The target is asparagine synthase (glutamine-hydrolyzing) from an Acidobacteriota bacterium.

Target sequence: MCGIFGIVARRGRVSPALLEKSTRSLAHRGPDDSGMAIIDNGAEPYQIGLAHTRLSIIDLSPLGHQPMHDASTGNWIVFNGEIYNYRELRGELVSAGIEFKSQSDTEVMLAAYRVWGEGFLLRLRGMFAFGLWDARQKRLLLVRDPMGIKPLYYYQASDNFLFASEVRTLLQTDMVPRKIDATGALSYLTFGSVGRSTCSSARACGHVGERFRQGPRILEHHPIFFKSIEEG

Starting minibinder: MKFIYINMAKDEKDLREKFKEVLKQQFGDDKELIKFYEDRVPFKKGSEGEIDNIVSYEIRPGDKDNPYVLTVTITDKPKR

Predicted structure:
């Protein structure tokens, strides 16, 4: 059982204390391993914060520790799930000349994205929710498996974009209204289990409509292209 | 470019392992380099330091389940 959290601070700093608090909010799933990272990309106005927790009942390989960094691309991932065909994908990637440093399925995800771009999503078989920061394109991808088995919630505040495995983790940031008087805002917080969201589709990515039930559910967030929106 | 790694740790042994994991993830399994940095950290609560212009650290008190919070900052220099 794992938990993920992330924040894109469009024009500010990611607070280490916020990441620590979010990690503790997720630690009831398993307090035995956690990690956090802040990506400060120099002259860019934004920062990315990522956090991950996992239960220690299963072997805690150090090379599977998350957030995981692909140093060759600058990409980062926080991943909750199980990829049933990761060994097959690994074999294809090795045949394409990729060298792996670990046995982790998470490393396979990063390598697959590096080689196949978004096309790697069509190759995945499993239960998953993840956030992937693409450093070259300067965007965050949020992805859920087609069945929506693993939870993933998100919220776009004024200067911060947030995602987490649990709604409670988002609420404790004090960046999300606790009483939701707009149907769209509530859909953001609970969207991970339903097919369609009227607010999230309109703000951060193209509308997925009813047809996203046939493939992975994807949301893109571009901090550079995000304008200041007076929506509160 | 700067990468800030934050890890909670249960004891000094775990703290040392988390520090080495950050270095391995960032620099690969360069045992001499990892030992160079490891030897320069006291691994005590309340300590902090800039080992060189690339690696710095801070070790703070955590909570009862994880008494240590390790921050490792890696400053990536422009390549030649």

Nothing here was measured in an experiment: structures and binding effects alike are computational predictions.

We began with M1H, at the tip of the binder's first strand, where methionine rested against the target's N41. M1H was predicted to strengthen binding, and we kept it. Histidine rested against the same residue, so the contacts didn't explain the gain.

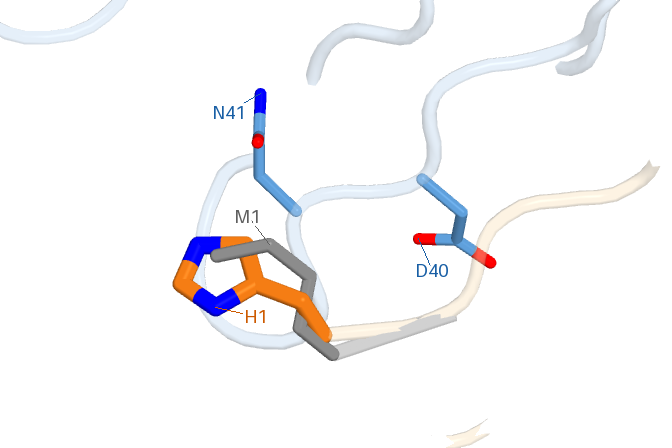
M1H beside the target's D40 and N41, with the old side chain gray, the new one orange and target residues blue. Dashes in these pictures mark polar contacts in a single prediction; only those that persist from model to model count as bonds in the text.

Next came K2Y with N66S. The binder's K2 shared a backbone hydrogen bond with the target's D40, while N66, in a loop, only grazed the target's D32. What the pair did to predicted binding was weaken it greatly. No reliable pose emerged, and we couldn't divide the blame.

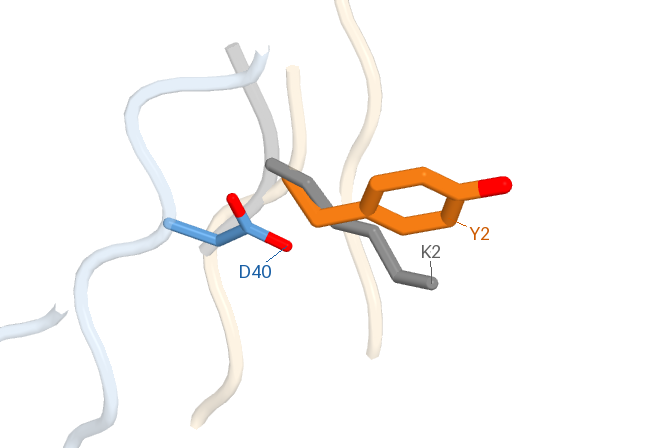
K2Y near the target's D40, with the variant laid onto the earlier pose.

Then we tried K18L and R60H. In the binder's first helix, K18 formed a salt bridge with the target's D33 and leaned on its H65; in the third strand, R60 bridged to the target's E20. When we introduced both, what we saw was far looser predicted binding. The model couldn't place the binder with confidence, perhaps because neither replacement offered those acids a dependable positive charge.

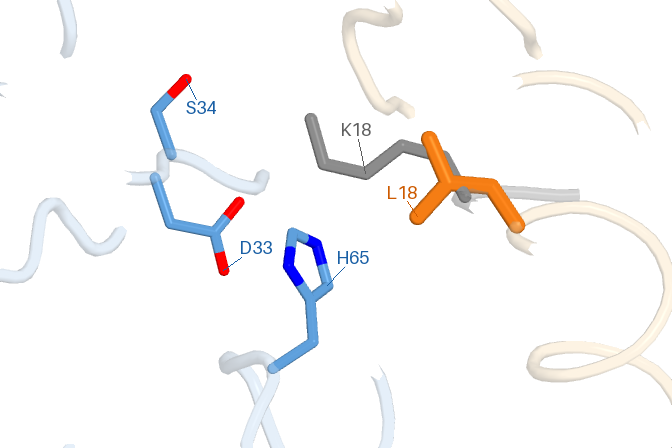
K18L with the target's D33, S34 and H65.

The following round combined I6L and R60I. The binder's I6 lay against the target's P16 and M36, with a backbone hydrogen bond to M36, and R60 had its bridge to E20. Benchmarked against the best design so far, this variant ranked about equally for predicted binding, and we didn't adopt it. The pose, though, was different: L6 paired with the backbone of the target's I38 and D40 and touched W76, while I60 made no lasting contact. So this said little about what the original pose could tolerate.

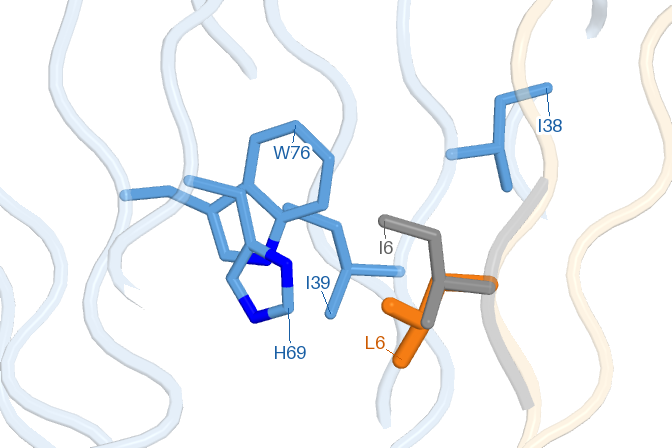
I6L with the target's I38, I39, H69 and W76, the old binder laid onto the new pose.

We turned to F3Y, in the binder's first strand, where phenylalanine nestled against the target's I39, H69 and W76. F3Y strengthened predicted binding and was carried forward. Tyrosine kept those partners. Elsewhere, the binder's K2 settled against the target's D40, and its Q25 lost a hydrogen bond to the target's H65 backbone. The ring presumably still suited this hydrophobic and aromatic patch, but the contacts showed no clear role for the hydroxyl.

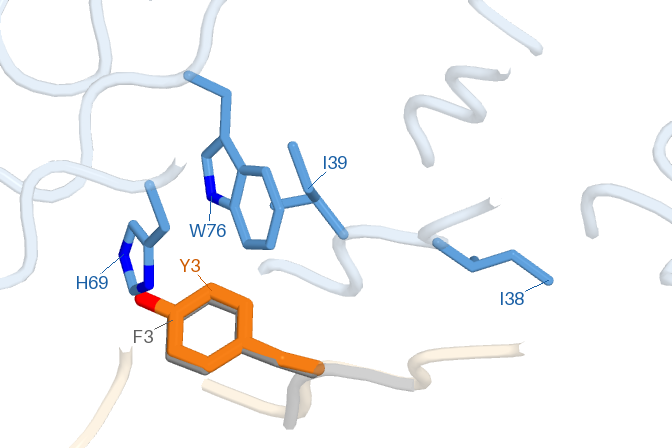
F3Y among the target's I38, I39, H69 and W76.

Further along that strand we tried N7D, replacing an asparagine that hydrogen-bonded to the target's H65. What N7D did to computed binding was weaken it sharply, leaving no trustworthy pose. Aspartate is nearly the same shape, but its side chain can't donate a hydrogen bond, and its charge may have been unwelcome near the target's D33.

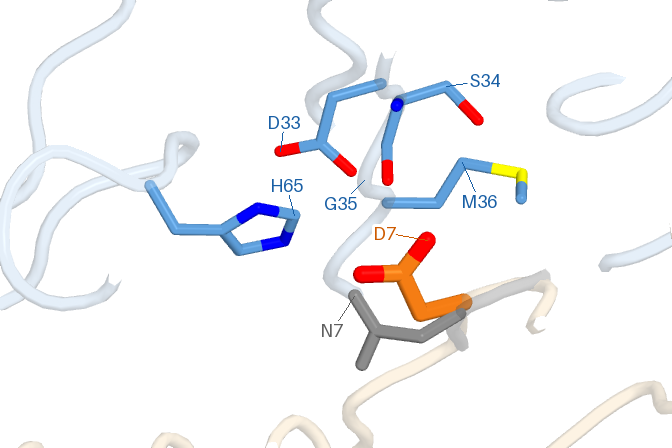
N7D with the target's D33 to M36 and H65, the variant laid onto the earlier pose.

We then took K2Y by itself. The binder's lysine lay against the target's D40 and paired with its backbone. With tyrosine there, what the model showed was looser binding. Yet the backbone bond survived, Y2 touched D40 and added a hydrogen bond to it, and the binder's Q25 bonded to the target's P67 backbone. Losing a positive charge beside an acid may have outweighed those additions.

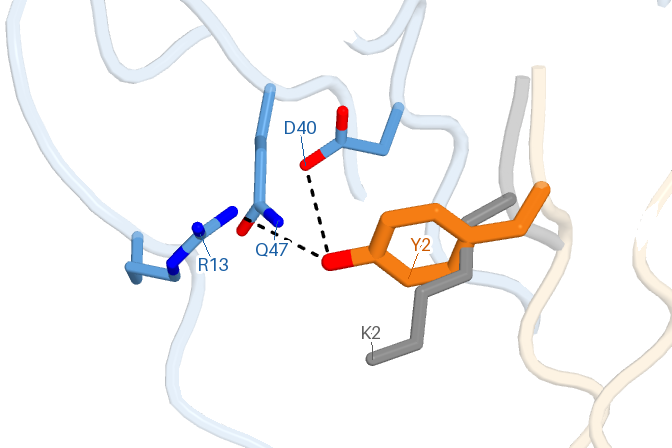
K2Y with the target's R13, D40 and Q47.

Next was Q25W, in the binder's first helix. Here the glutamine touched the target's H69 and hydrogen-bonded to its backbone. Against the best design so far, Q25W ranked far lower for predicted binding. No dependable pose was found; a rigid, bulky indole probably couldn't stand in for a slender amide reaching toward the target's backbone.

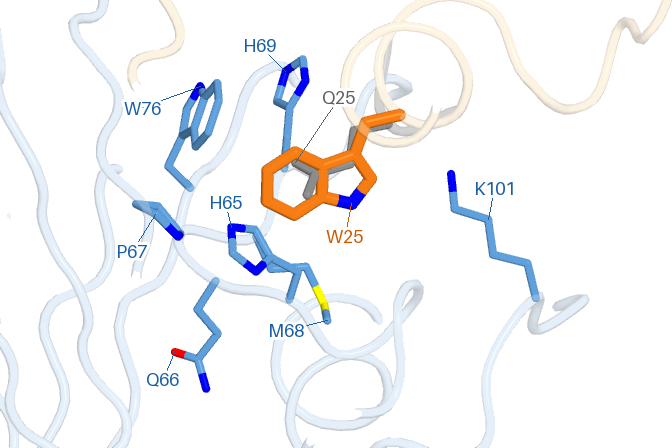
Q25W with the target's H65 to H69, W76 and K101.

Then came H1M with N7I. By now the binder's H1 both touched and hydrogen-bonded to the target's N41, and N7 bonded to the target's H65. Together these changes were predicted to weaken binding greatly. M1 still touched N41, but I7 had no stable partner, and the binder also lost Y5's hydrogen bond to the target's H69 and K18's contact with H65. Given the N7D result, we suspected the missing amide, though this round didn't isolate it.

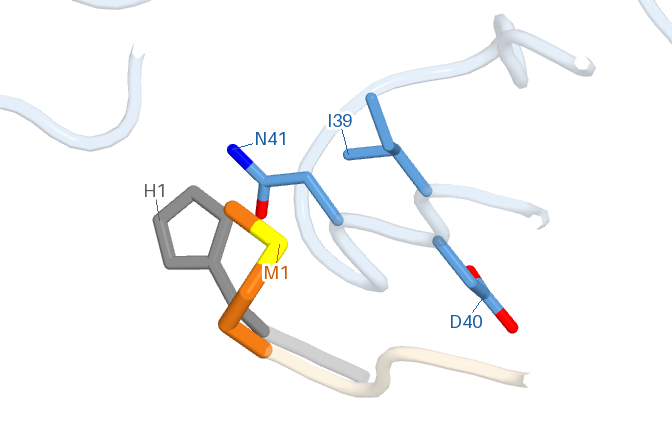
H1M with the target's I39, D40 and N41.

We moved on to I4T and E21I. The binder's I4 lay against the target's I38 and paired with its backbone, while E21, in the first helix, only brushed the target's P62 and H65. What these changes did to predicted binding was strengthen it, so both stayed. T4 kept just the backbone bond, and I21 now sat against P62 and H65. The binder's K24 met the target's L63 and Q25 regained the H65 backbone, though K2 no longer lay against D40. A hydrophobic side chain plausibly suited those rings better than glutamate, but neither change was tested alone.

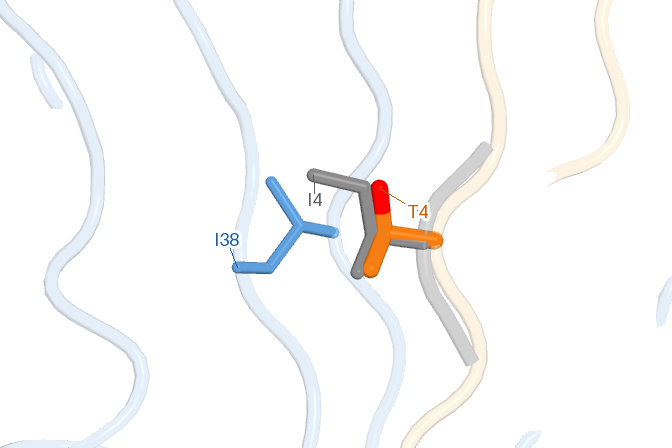
I4T beside the target's I38.

The next round paired Y3P with Y5F. The binder's Y3 contacted the target's I39, H69 and W76, and Y5 hydrogen-bonded to H69 and leaned on W76. On introducing them, we saw looser predicted binding. Both new residues touched H69 and W76, but the I39 contact and the hydrogen bond were gone. The binder's H1 came away from N41, K2 lost its backbone bond to D40 and K18 left H65, although I6 reached the target's I38 and Q25 its L63 backbone. Proline, lacking a backbone NH, may have frayed the strand, and the missing hydroxyl at position 5 could have contributed.

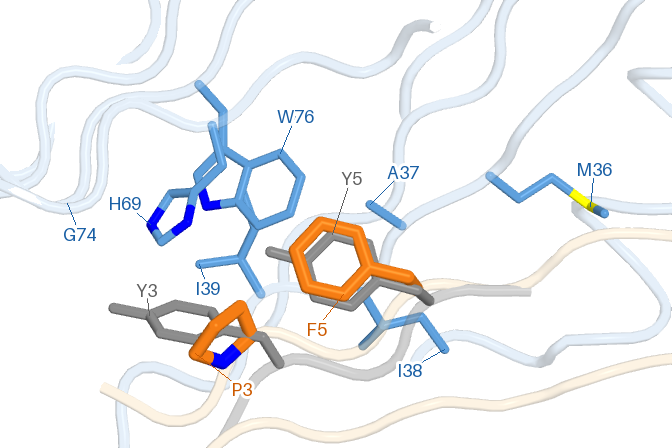
Y3P and Y5F with the target's M36 to I39, H69, G74 and W76.

We then tried K2R, where the binder's lysine held its backbone bond to the target's D40. Compared with the best design so far, K2R ranked about equally for predicted binding, and lysine stayed. Arginine kept that bond and the positive charge, which probably made them interchangeable.

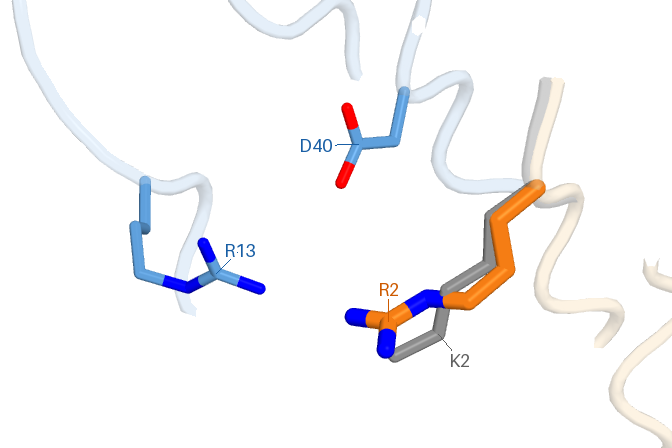
K2R with the target's R13 and D40.

After that came E32K, in the binder's second helix, where glutamate had no persistent contact with the target. E32K left predicted binding essentially unchanged and wasn't adopted. Lysine found no partner either, so the position was probably too remote to matter much.

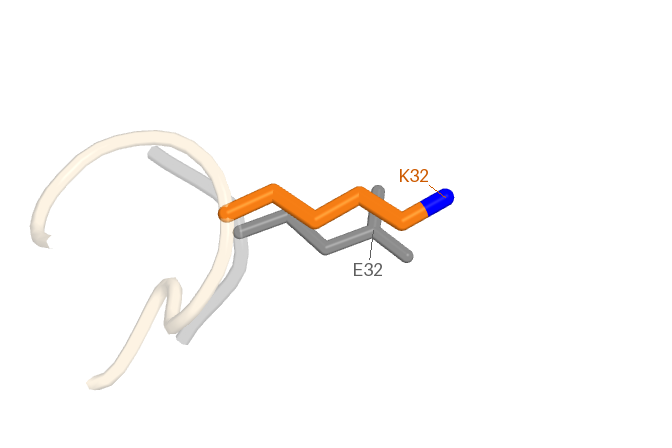
E32K, with no target residue close enough to draw.

We next combined H1M with E32K. The binder's H1 touched and hydrogen-bonded to the target's N41, while E32 sat clear of the interface. What this combination did to computed binding was strengthen it, and we kept both. M1 lay against the target's D40 as well as N41, and K32 still had no partner. Since E32K alone had been neutral, methionine's broader contact was the likelier cause. Histidine had been favored in the first round, so the preference apparently depended on the rest of the binder.

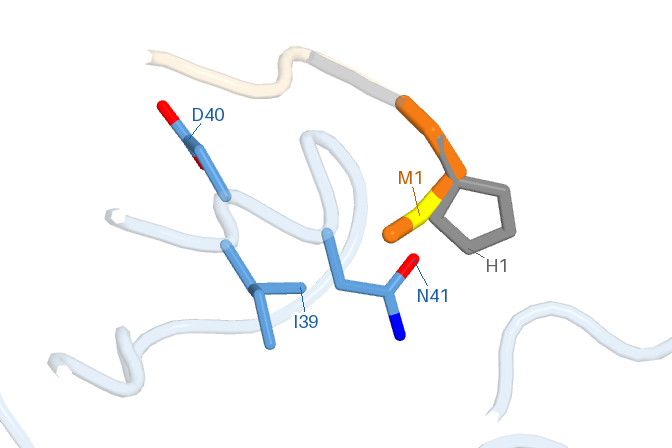
H1M beside the target's I39, D40 and N41.

Then we tried T4S and K18R. The binder's T4 paired with the target's I38 backbone, and K18 bridged to D33 while leaning on H65. With both introduced, what we saw was looser predicted binding. The backbone bond and salt bridge survived, and the binder's I6 reached I38, but R18 didn't rest on H65 and M1 came off D40. Charge alone may not have sufficed at position 18, or serine may have supported the strand less well than branched threonine.

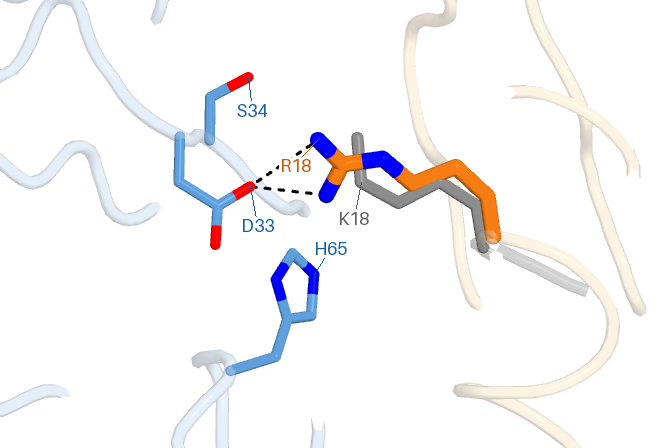
K18R with the target's D33, S34 and H65.

Another round joined K2M and R60T. The binder's K2 paired with the target's D40 backbone, and R60 formed the salt bridge to the target's E20. Benchmarked against the best design so far, the variant ranked far lower for predicted binding. M2 kept the backbone bond and touched D40, but T60 had no lasting contact. Both changes removed a positive charge near an acid, and either could have mattered.

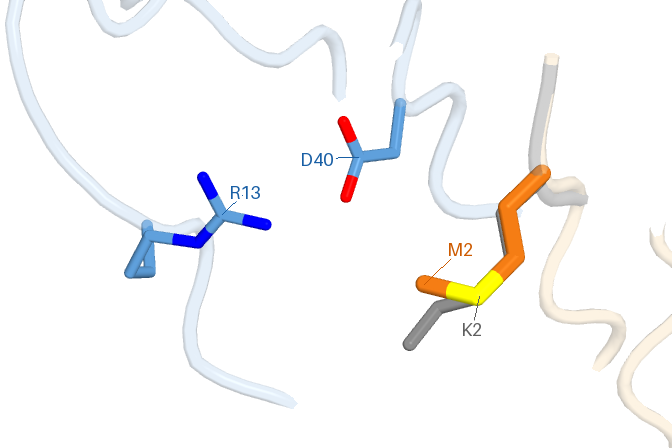
K2M with the target's R13 and D40.

We also tried Y3I with T4Y. The binder's Y3 sat against the target's I39, H69 and W76, and T4 paired with the I38 backbone. These changes were predicted to weaken binding. Of those partners, I3 kept only W76, while Y4 held the backbone bond and lay against I38. The binder's I6 and M8 gained contact with the target's I38 and T23, respectively, and M1 left D40. The additions seemingly couldn't make up for the ring lost at position 3.

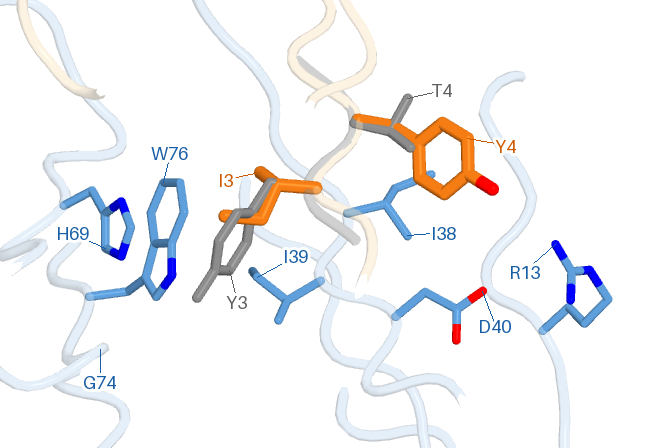
Y3I and T4Y with the target's R13, I38 to D40, H69, G74 and W76.

The overall best design was therefore the one from the H1M and E32K round. It differed from the start by F3Y, I4T, E21I and E32K, and its predicted binding was far better, with a confidently modelled interface.

Final minibinder: MKYTYINMAKDEKDLREKFKIVLKQQFGDDKKLIKFYEDRVPFKKGSEGEIDNIVSYEIRPGDKDNPYVLTVTITDKPKR

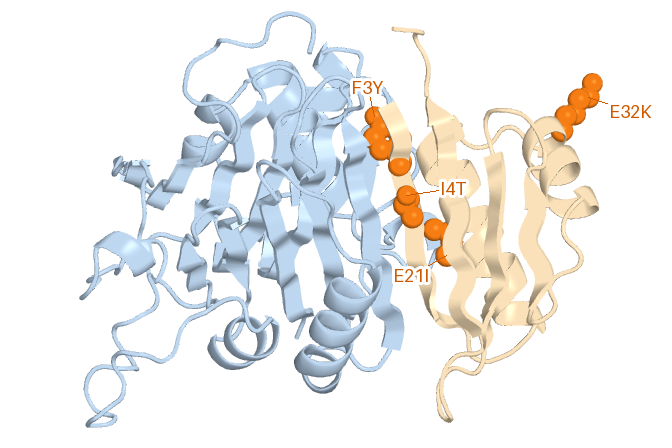
The whole final complex, target pale blue and binder pale orange, with side chains that differ from the start as orange spheres.

So what did this target want? The predictions favored a binder strand pairing through positions 2, 4 and 6 with the backbone of the target's D40, I38 and M36. Along it, they favored lysine or arginine at 2, tyrosine at 3 against the target's I39, H69 and W76, and asparagine at 7 for H65. The best design also kept tyrosine at 5 for H69 and W76, and isoleucine at 6 against P16 and M36. The preference at position 1 depended on context.

Beyond that strand, they favored glutamine at binder position 25 reaching the target's backbone. On the evidence of paired changes only, they also favored a hydrophobic residue at 21 against the target's P62 and H65, lysine at 18 for D33, and arginine at 60 for E20 in this pose. They argued against aspartate at 7, tryptophan at 25 and tyrosine at 2, and more tentatively against proline in the pairing strand or losing the ring at 3. Added contacts, on their own, were no guarantee of better predicted binding.